Scientist: The target is an integrase from Xanthomonas: MRKIMALVTQNMPPQKAWHTSIADIGRFEGVADVRDPEGFLGELNRFLNEKLEQAPVKEDVAATLQSKARALVAEKRWEPGRTEIQKGRIALLEEFESPHNLSPERFAKLSLKSRQQIYRDIASRRLLAISAGSRKQRIPDWQLNEAPLALTQTVFKRFPELDSWTVYNILSSPLDALDGSSPVQKVTLGNVGNIADVVLNELGFQ

The starting minibinder is: MRFEVLERVLRRIRRQARRRGISRKKVERIALLVIYVFASSEDDPSYNFVVWYDGIGVKVNVSPKDNVFVRFL

Predicted structure:
């Protein structure tokens, strides 16, 4: 079964599975084929605003969105522009290929460790590596520094369920809670625990 | 992907867009693109992707345990 079906059915209340009509959500942009496309976009935005500002029953949300999606599907198919999707994929690949994301061989050389030790550290989650498809792993170079490495290991230890990309994204990104600095820029050996708390709060941990 | 997770992603997108002064129309288009990618993605445990619209890039990352991270590029 396609991910779209799994997405809708797994997370919806049992009373109503939201069909693969969500797979045609891109047809919201093709709403021009509906008699009132601006009206539909306005309704969707108002619906989303209500959900974000209220604590509504989840079943009501799923049914409402499914109803509006079905109305759009009945008229015409739409796909988002391939340029928009391809730009996103390119941006992600460019981040993975950043010079700051080192090959295991290069990281081993700079850290004065064997490649075997690097692979062991990755496997034991003493070292963060990211992967993209069949490409070789890349190791963020902040881990050559003691405090950012300690922060990375602390996050892995506190939350062993976090995947490598999630840890990479939160630790490398500017956060409002850190005044526009990233966790790896802000961390010192004296504040590892405090920075880890900020990171976890940003991810929604209590 | 759970619908509750998508709601959280969209809420974070709207909140951050408001702080950046991004028009409601652009936010709606970005939200539709995010919904489309979630609905059409392979079951990647990380759900790690970027959408791009009208010069605005938005990175979305959802962990296997439904932790949500959203950042405008």
């Amino acid at each position: 079964m396609r991910k779209i079906m799994a997405l809708v059915t797994q997370n919806m209340p049992p009373q109503k599975a939201w069909h693969t009509s969500i797979a045609d959500i891109g047809r919201f942009e093709g709403v021009a084929d509906v008699r009132d496309p601006e009206g539909f976009l306005g309704e969707l935005n108002r619906f989303l605003n209500e959900k974000l500002e209220q604590a509504p029953v989840k079943e009501d949300v799923a049914a409402t969105l499914q109803s509006k999606a079905r109305a759009l599907v009945a008229e015409k198919r739409w796909e988002p522009g391939r340029t928009e999707i391809q730009k996103g994929r390119i941006a992600l690949l460019e981040e993975f290929e950043s010079p700051h994301n080192l090959s295991p061989e290069r990281f081993a050389k700079l850290s004065l460790k064997s490649r075997q030790q690097i692979y062991r550290d990755i496997a034991s989650r003493r070292l963060l590596a990211i992967s993209a498809g069949s490409r070789k792993q890349r190791i963020p170079d902040w881990q050559l520094n003691e405090a950012p490495l300690a922060l990375t290991q602390t996050v892995f230890k506190r939350f062993p369920e976090l995947d490598s990309w999630t840890v990479y994204n939160i630790l490398s990104s500017p956060l409002d809670a850190l005044d526009g600095s990233s966790p790896v820029q802000k961390v010192t050996l004296g504040n590892v625990g405090n920075i880890a708390d900020v990171v976890l709060n940003e991810l929604g941990f209590q | 992907m759970r619908f509750e997770v998508l709601e959280r992603v969209l809420r974070r997108i709207r909140r951050q867009a408001r702080r950046r002064g991004i028009s409601r129309k652009k936010v709606e288009r970005i939200a539709l693109l995010v919904i489309y990618v979630f609905a059409s993605s392979e079951d990647d445990p990380s759900y790690n992707f970027v959408v791009w619209y009208d010069g605005i890039g938005v990175k979305v990352n959802v962990s296997p345990k439904d932790n949500v991270f959203v950042r405008f590029l």

Colleague: Every structure and binding outcome here comes from prediction rather than measurement.

Scientist: The first round makes L32Q and K65R in the binder, where L32 rests against target L44 and K65 against target E161. Could they boost predicted binding?

Colleague: No, predicted binding stays about level. The binder repositions, Q32 meets target L72 and W78, and R65 stays beside E161, perhaps because arginine preserves the long, positive side chain. Neither mutation is kept.

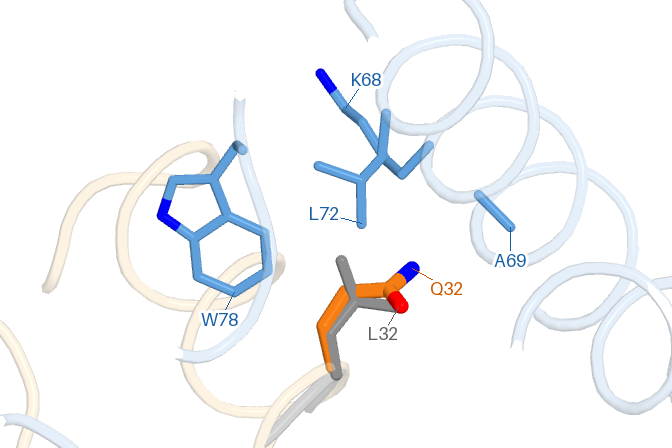
L32Q near target L72 and W78, with the old binder overlaid on the new pose, the old side chain gray, the new one orange and target residues blue. Only one of the repeated predictions is pictured each time, with dashes for its possible hydrogen bonds; the text goes by what most predictions agree on, which may be fewer bonds.

Scientist: Binder Y36, in the second helix, touches target P80, and V50, in the first strand, touches target G88. Do Y36F and V50I compromise predicted binding?

Colleague: No, they're a predicted improvement, and both enter the current lead. F36 now meets target I85, while I50 reaches A91 and L92 as well as G88. Dropping a hydroxyl and adding a carbon plausibly suit these nonpolar surfaces, though I can't separate their effects.

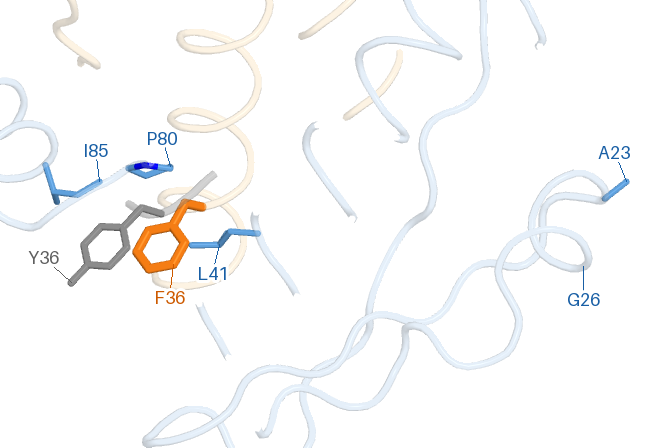
Y36F with target L41, P80 and I85.

Scientist: S40, in the binder's second helix, has no consistent target contact. Would S40Q make a stronger or a weaker candidate?

Colleague: Neither; it's predicted to be equivalent. The longer glutamine finds no lasting partner either, which may explain why. The current lead stands.

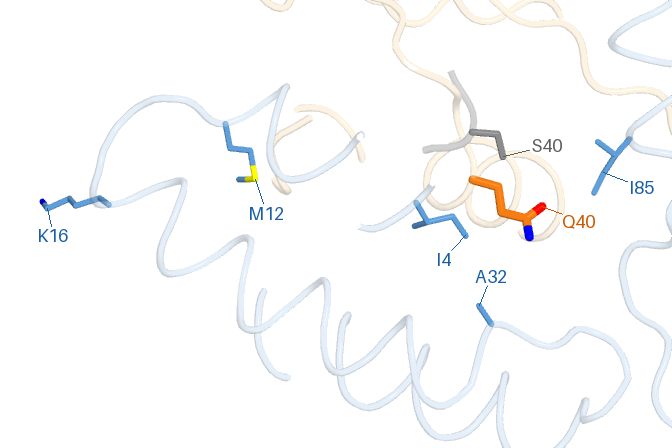
S40Q with target M12, K16 and I85.

Scientist: Binder A39 touches target W18, and binder Y53 lies against target W78. Is A39K with Y53R predicted to improve on the current lead?

Colleague: No, it's roughly equal, so neither stays. K39 still touches W18, and R53 forms a salt bridge with target E84. Lost contacts may offset that, since binder R29 leaves W78 and binder L33 leaves target P80.

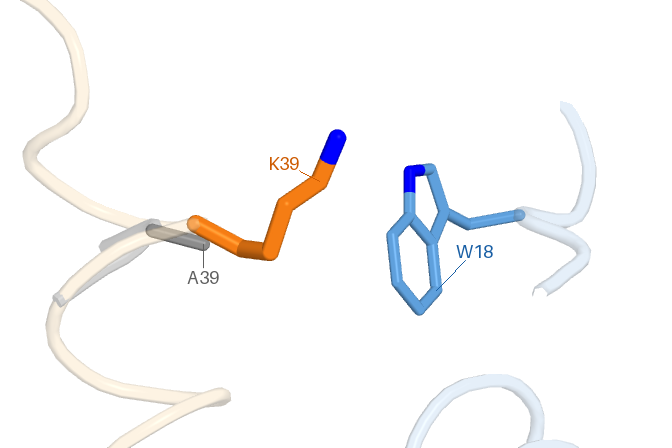
A39K beside target W18, with the old binder overlaid on the new pose.

Scientist: V51, in the binder's first strand, makes no regular contact with the target. How does predicted binding shift, if at all, with V51R?

Colleague: It shifts sharply downward, and no reliable bound arrangement emerges. Strand side chains alternate sides, and binder I50 and W52 face the target, so V51 may support the binder's own core, where a long, charged arginine would fit badly. Valine stays.

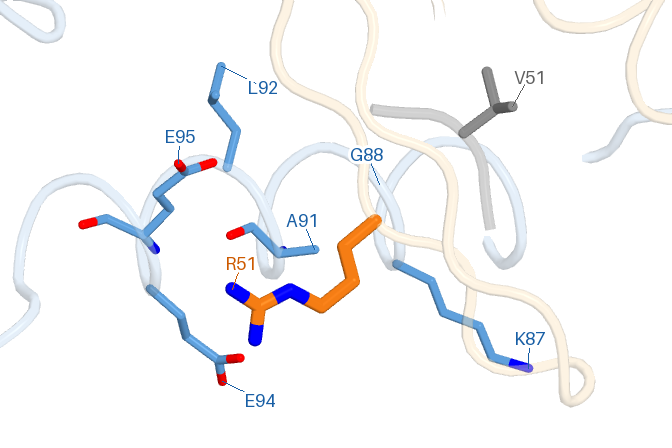
V51R overlaid on the earlier design's pose, near target K87, G88, A91 and L92.

Scientist: Next is S40Q with K65L. Binder S40 has no stable partner, and K65, in a loop, touches target E161. Does the pair favour predicted binding or disfavour it?

Colleague: Favours it, by prediction, and both join the current lead. Q40 only grazes target R89, while L65 keeps E161 and adds target F205. Binder L32 also gains target F40. Since S40Q alone changed little, leucine meeting an aromatic ring is the likelier cause, though the two may cooperate.

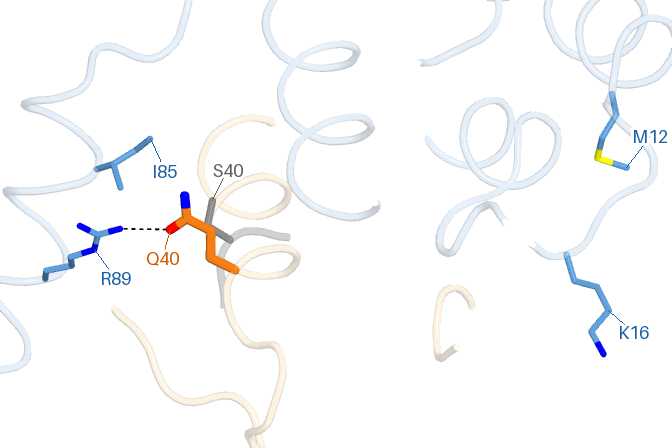
S40Q with target M12, K16, I85 and R89.

Scientist: In the binder's second helix, R29 leans on target W78, and A39 now touches target F47. Could R29L with A39P boost predicted binding?

Colleague: No, the pair is predicted to reduce binding, and both are dropped. L29 touches target L72 and W78, but P39 has no lasting contact. Binder L32 and L33 lose target P80, and L32 loses F40 too. Proline may distort the helix carrying them, though R29L could share the blame.

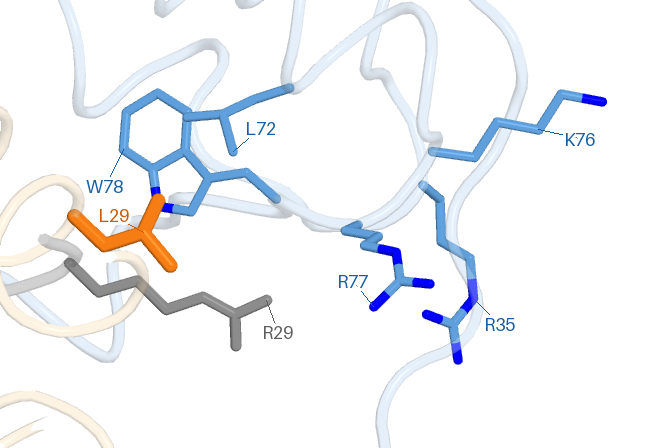
R29L with target L72, R77 and W78.

Scientist: Binder L32 now sits against target F40, W78 and P80. Does L32Q alone compromise predicted binding?

Colleague: No, it matches the current lead, which stays unchanged. Q32 retains only W78, but binder I35 and A39 pick up target F40, and binder F3 reaches target F47. These new nonpolar contacts may make up for the leucine.

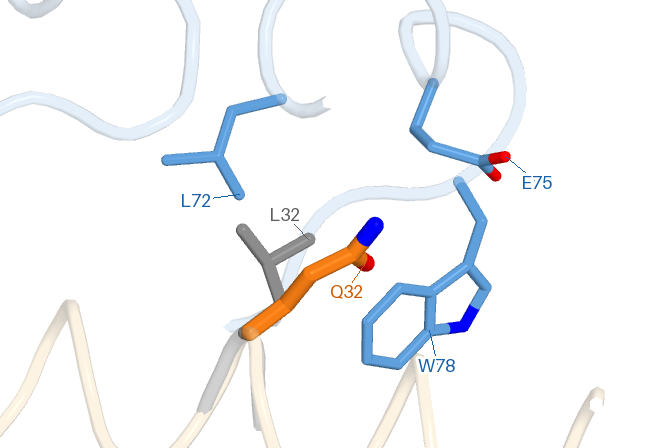
L32Q near target L72, E75 and W78, with the old binder overlaid on the new pose.

Scientist: L10, in the binder's first helix, has no regular target contact, while S63, in its second strand, touches target T166. Would L10R with S63N be stronger or weaker?

Colleague: Much weaker, it seems, with no dependable complex predicted, so neither is kept. Arginine could disrupt the binder's core, or the bulkier asparagine could crowd T166. This round can't distinguish the two.

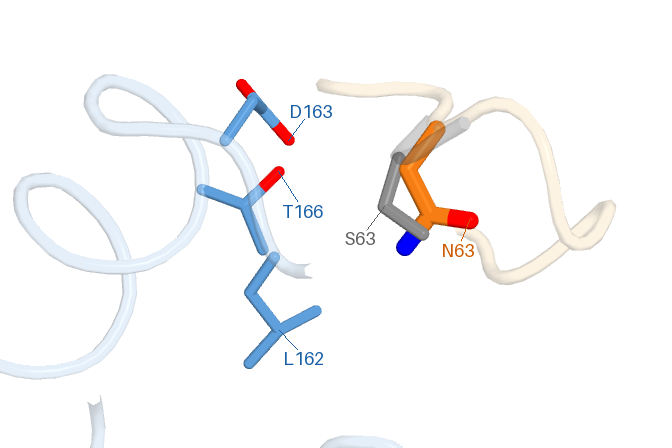
S63N overlaid on the earlier design's pose, near target L162, D163 and T166.

Scientist: K25, in the binder's second helix, just brushes target E75. Is K25R predicted to be an improvement?

Colleague: No, it's roughly equal and isn't carried forward. R25 holds no persistent contact, and binder L32 slips off target F40. Swapping positive residues at the fringe probably matters little.

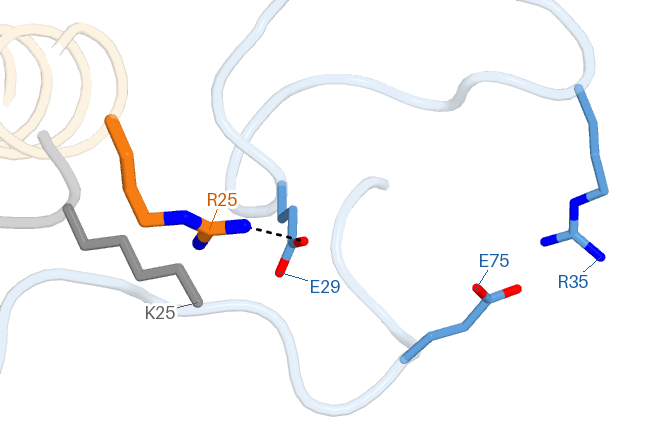
K25R with target E29, R35 and E75.

Scientist: Binder E42, also in that helix, has no consistent partner on the target. How does predicted binding shift with E42K?

Colleague: It doesn't, so glutamate stays. K42 also lacks a partner, which may be why reversing the charge is tolerated. Binder F3 gains target R27 and binder I35 gains target F40, without evident benefit.

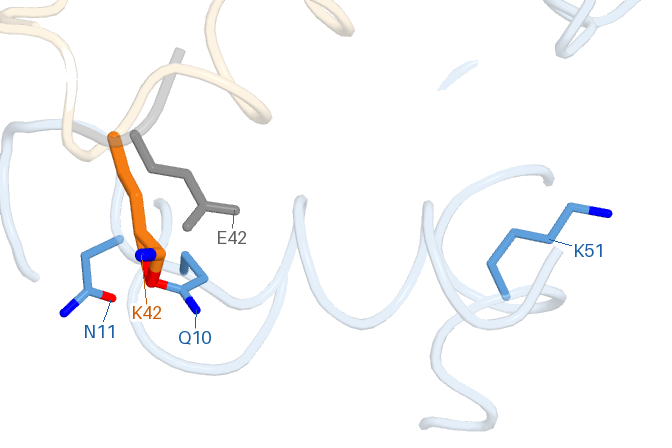
E42K with target Q10, N11 and K51.

Scientist: Binder F3 has no stable target contact in the current lead, and binder Y53 touches target W78. Does F3K with Y53H favour predicted binding or disfavour it?

Colleague: Neither, the prediction suggests, and both are set aside. K3 stays unengaged, while H53 hydrogen-bonds to target E84. Binder F36 gains target F28, but binder L32 loses target F40 and P80. As with Y53R, reaching E84 may merely trade against contacts elsewhere.

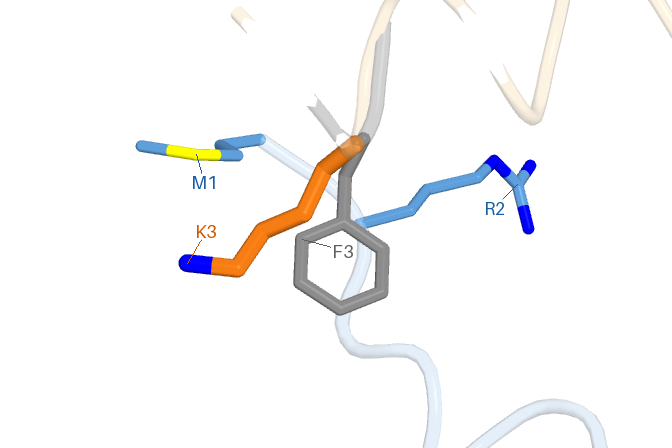
F3K near target M1 and R2, with the old binder overlaid on the new pose.

Scientist: Binder A39 touches target F47, and N61, in the binder's second strand, hydrogen-bonds to target T166 and N169. Could A39I with N61L boost predicted binding?

Colleague: No, predicted binding falls greatly, leaving no trustworthy pose, and both are dropped. Leucine's side chain can't make those hydrogen bonds. Position 39 accepted a bulky lysine earlier, so I suspect N61L, but neither mutation is tested alone.

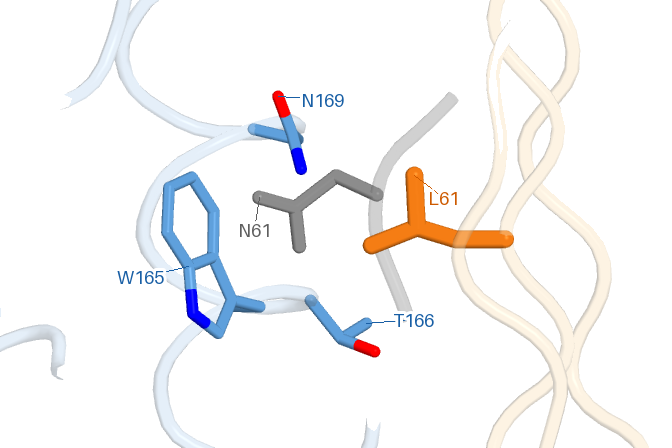
N61L with target W165, T166 and N169.

Scientist: Y47, in the binder's first strand, makes no lasting target contact. Does Y47I compromise predicted binding?

Colleague: No, it's a predicted improvement and becomes the current lead. I47 doesn't engage the target either, though the binder resettles and its N61 fits closer against target N169. Isoleucine suits strands and may steady the sheet, but the contacts don't really explain the gain.

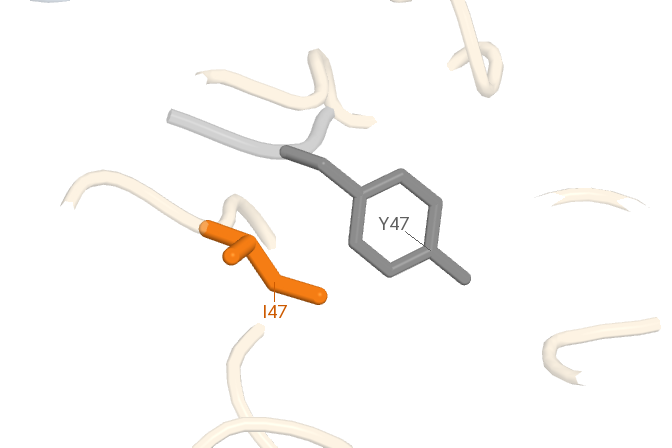
Y47I, with no target residue close enough to be drawn.

Scientist: Binder L32 touches target F40, W78 and P80, while binder F38, in the same helix, has no regular partner. Would L32Q with F38L be stronger or weaker?

Colleague: Weaker, it's predicted, so neither is kept. Q32 only skims target E38, and L38 only skims target I4. Binder R29 gains a salt bridge with E38 and binder W52 a backbone hydrogen bond with target E84, but binder R29 and Y53 leave W78, and binder N61 loosens against N169. L32Q was tolerated in earlier leads, so F38L or the combination may be responsible.

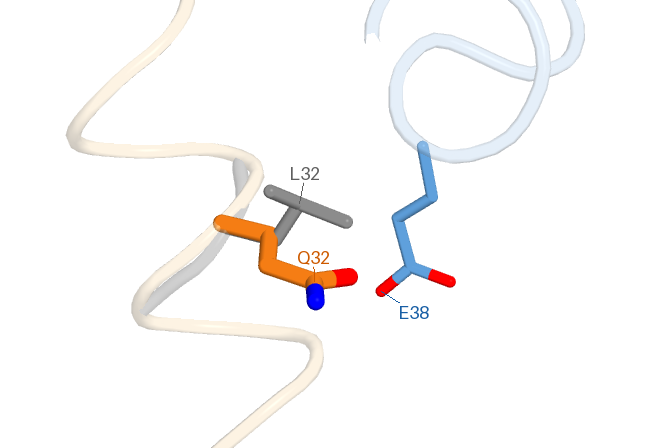
L32Q near target E38, with the old binder overlaid on the new pose.

Scientist: Which design comes out best overall?

Colleague: The one carrying Y36F, S40Q, Y47I, V50I and K65L. It's predicted to bind far better than the start, with a confidently modelled interface: MRFEVLERVLRRIRRQARRRGISRKKVERIALLVIFVFAQSEDDPSINFIVWYDGIGVKVNVSPLDNVFVRFL

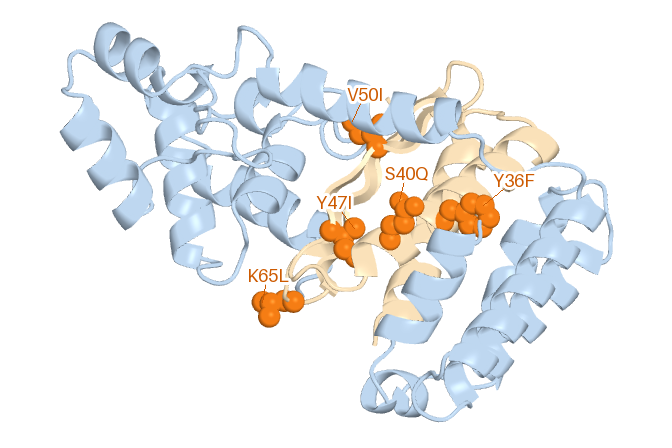
The final complex, with the target pale blue, the binder pale orange and side chains that differ from the start as orange spheres.

Scientist: What does this target want from a binder?

Colleague: The predictions favour a sheet that combines polar anchors with nonpolar cover. Binder N48, K59 and N61 all hydrogen-bond to target N169, N61 also bonds to T166, and K59 pairs with target E95. Nearby, binder I50 covers target G88, A91 and L92, W52 lies along target K87, and F69 meets target I170. Binder N67 bonds to the backbone of target L203, and leucine appears to suit binder position 65, beside target E161.

The binder's helices supply mostly hydrophobic side chains. Its L32, L33 and F36 gather around target P80, with both leucines also on W78, although position 32 can tolerate glutamine. Binder R19 adds a salt bridge to target D176.

The predictions argue against arginine at binder position 51. Less certainly, since these came in pairs, they disfavour proline in the second helix, arginine at 10, asparagine at 63, and leucine at 38 or 61. Changing charged residues at the fringe offers little predicted gain, yet positions with no target contact can still matter, as 47 and 51 suggest.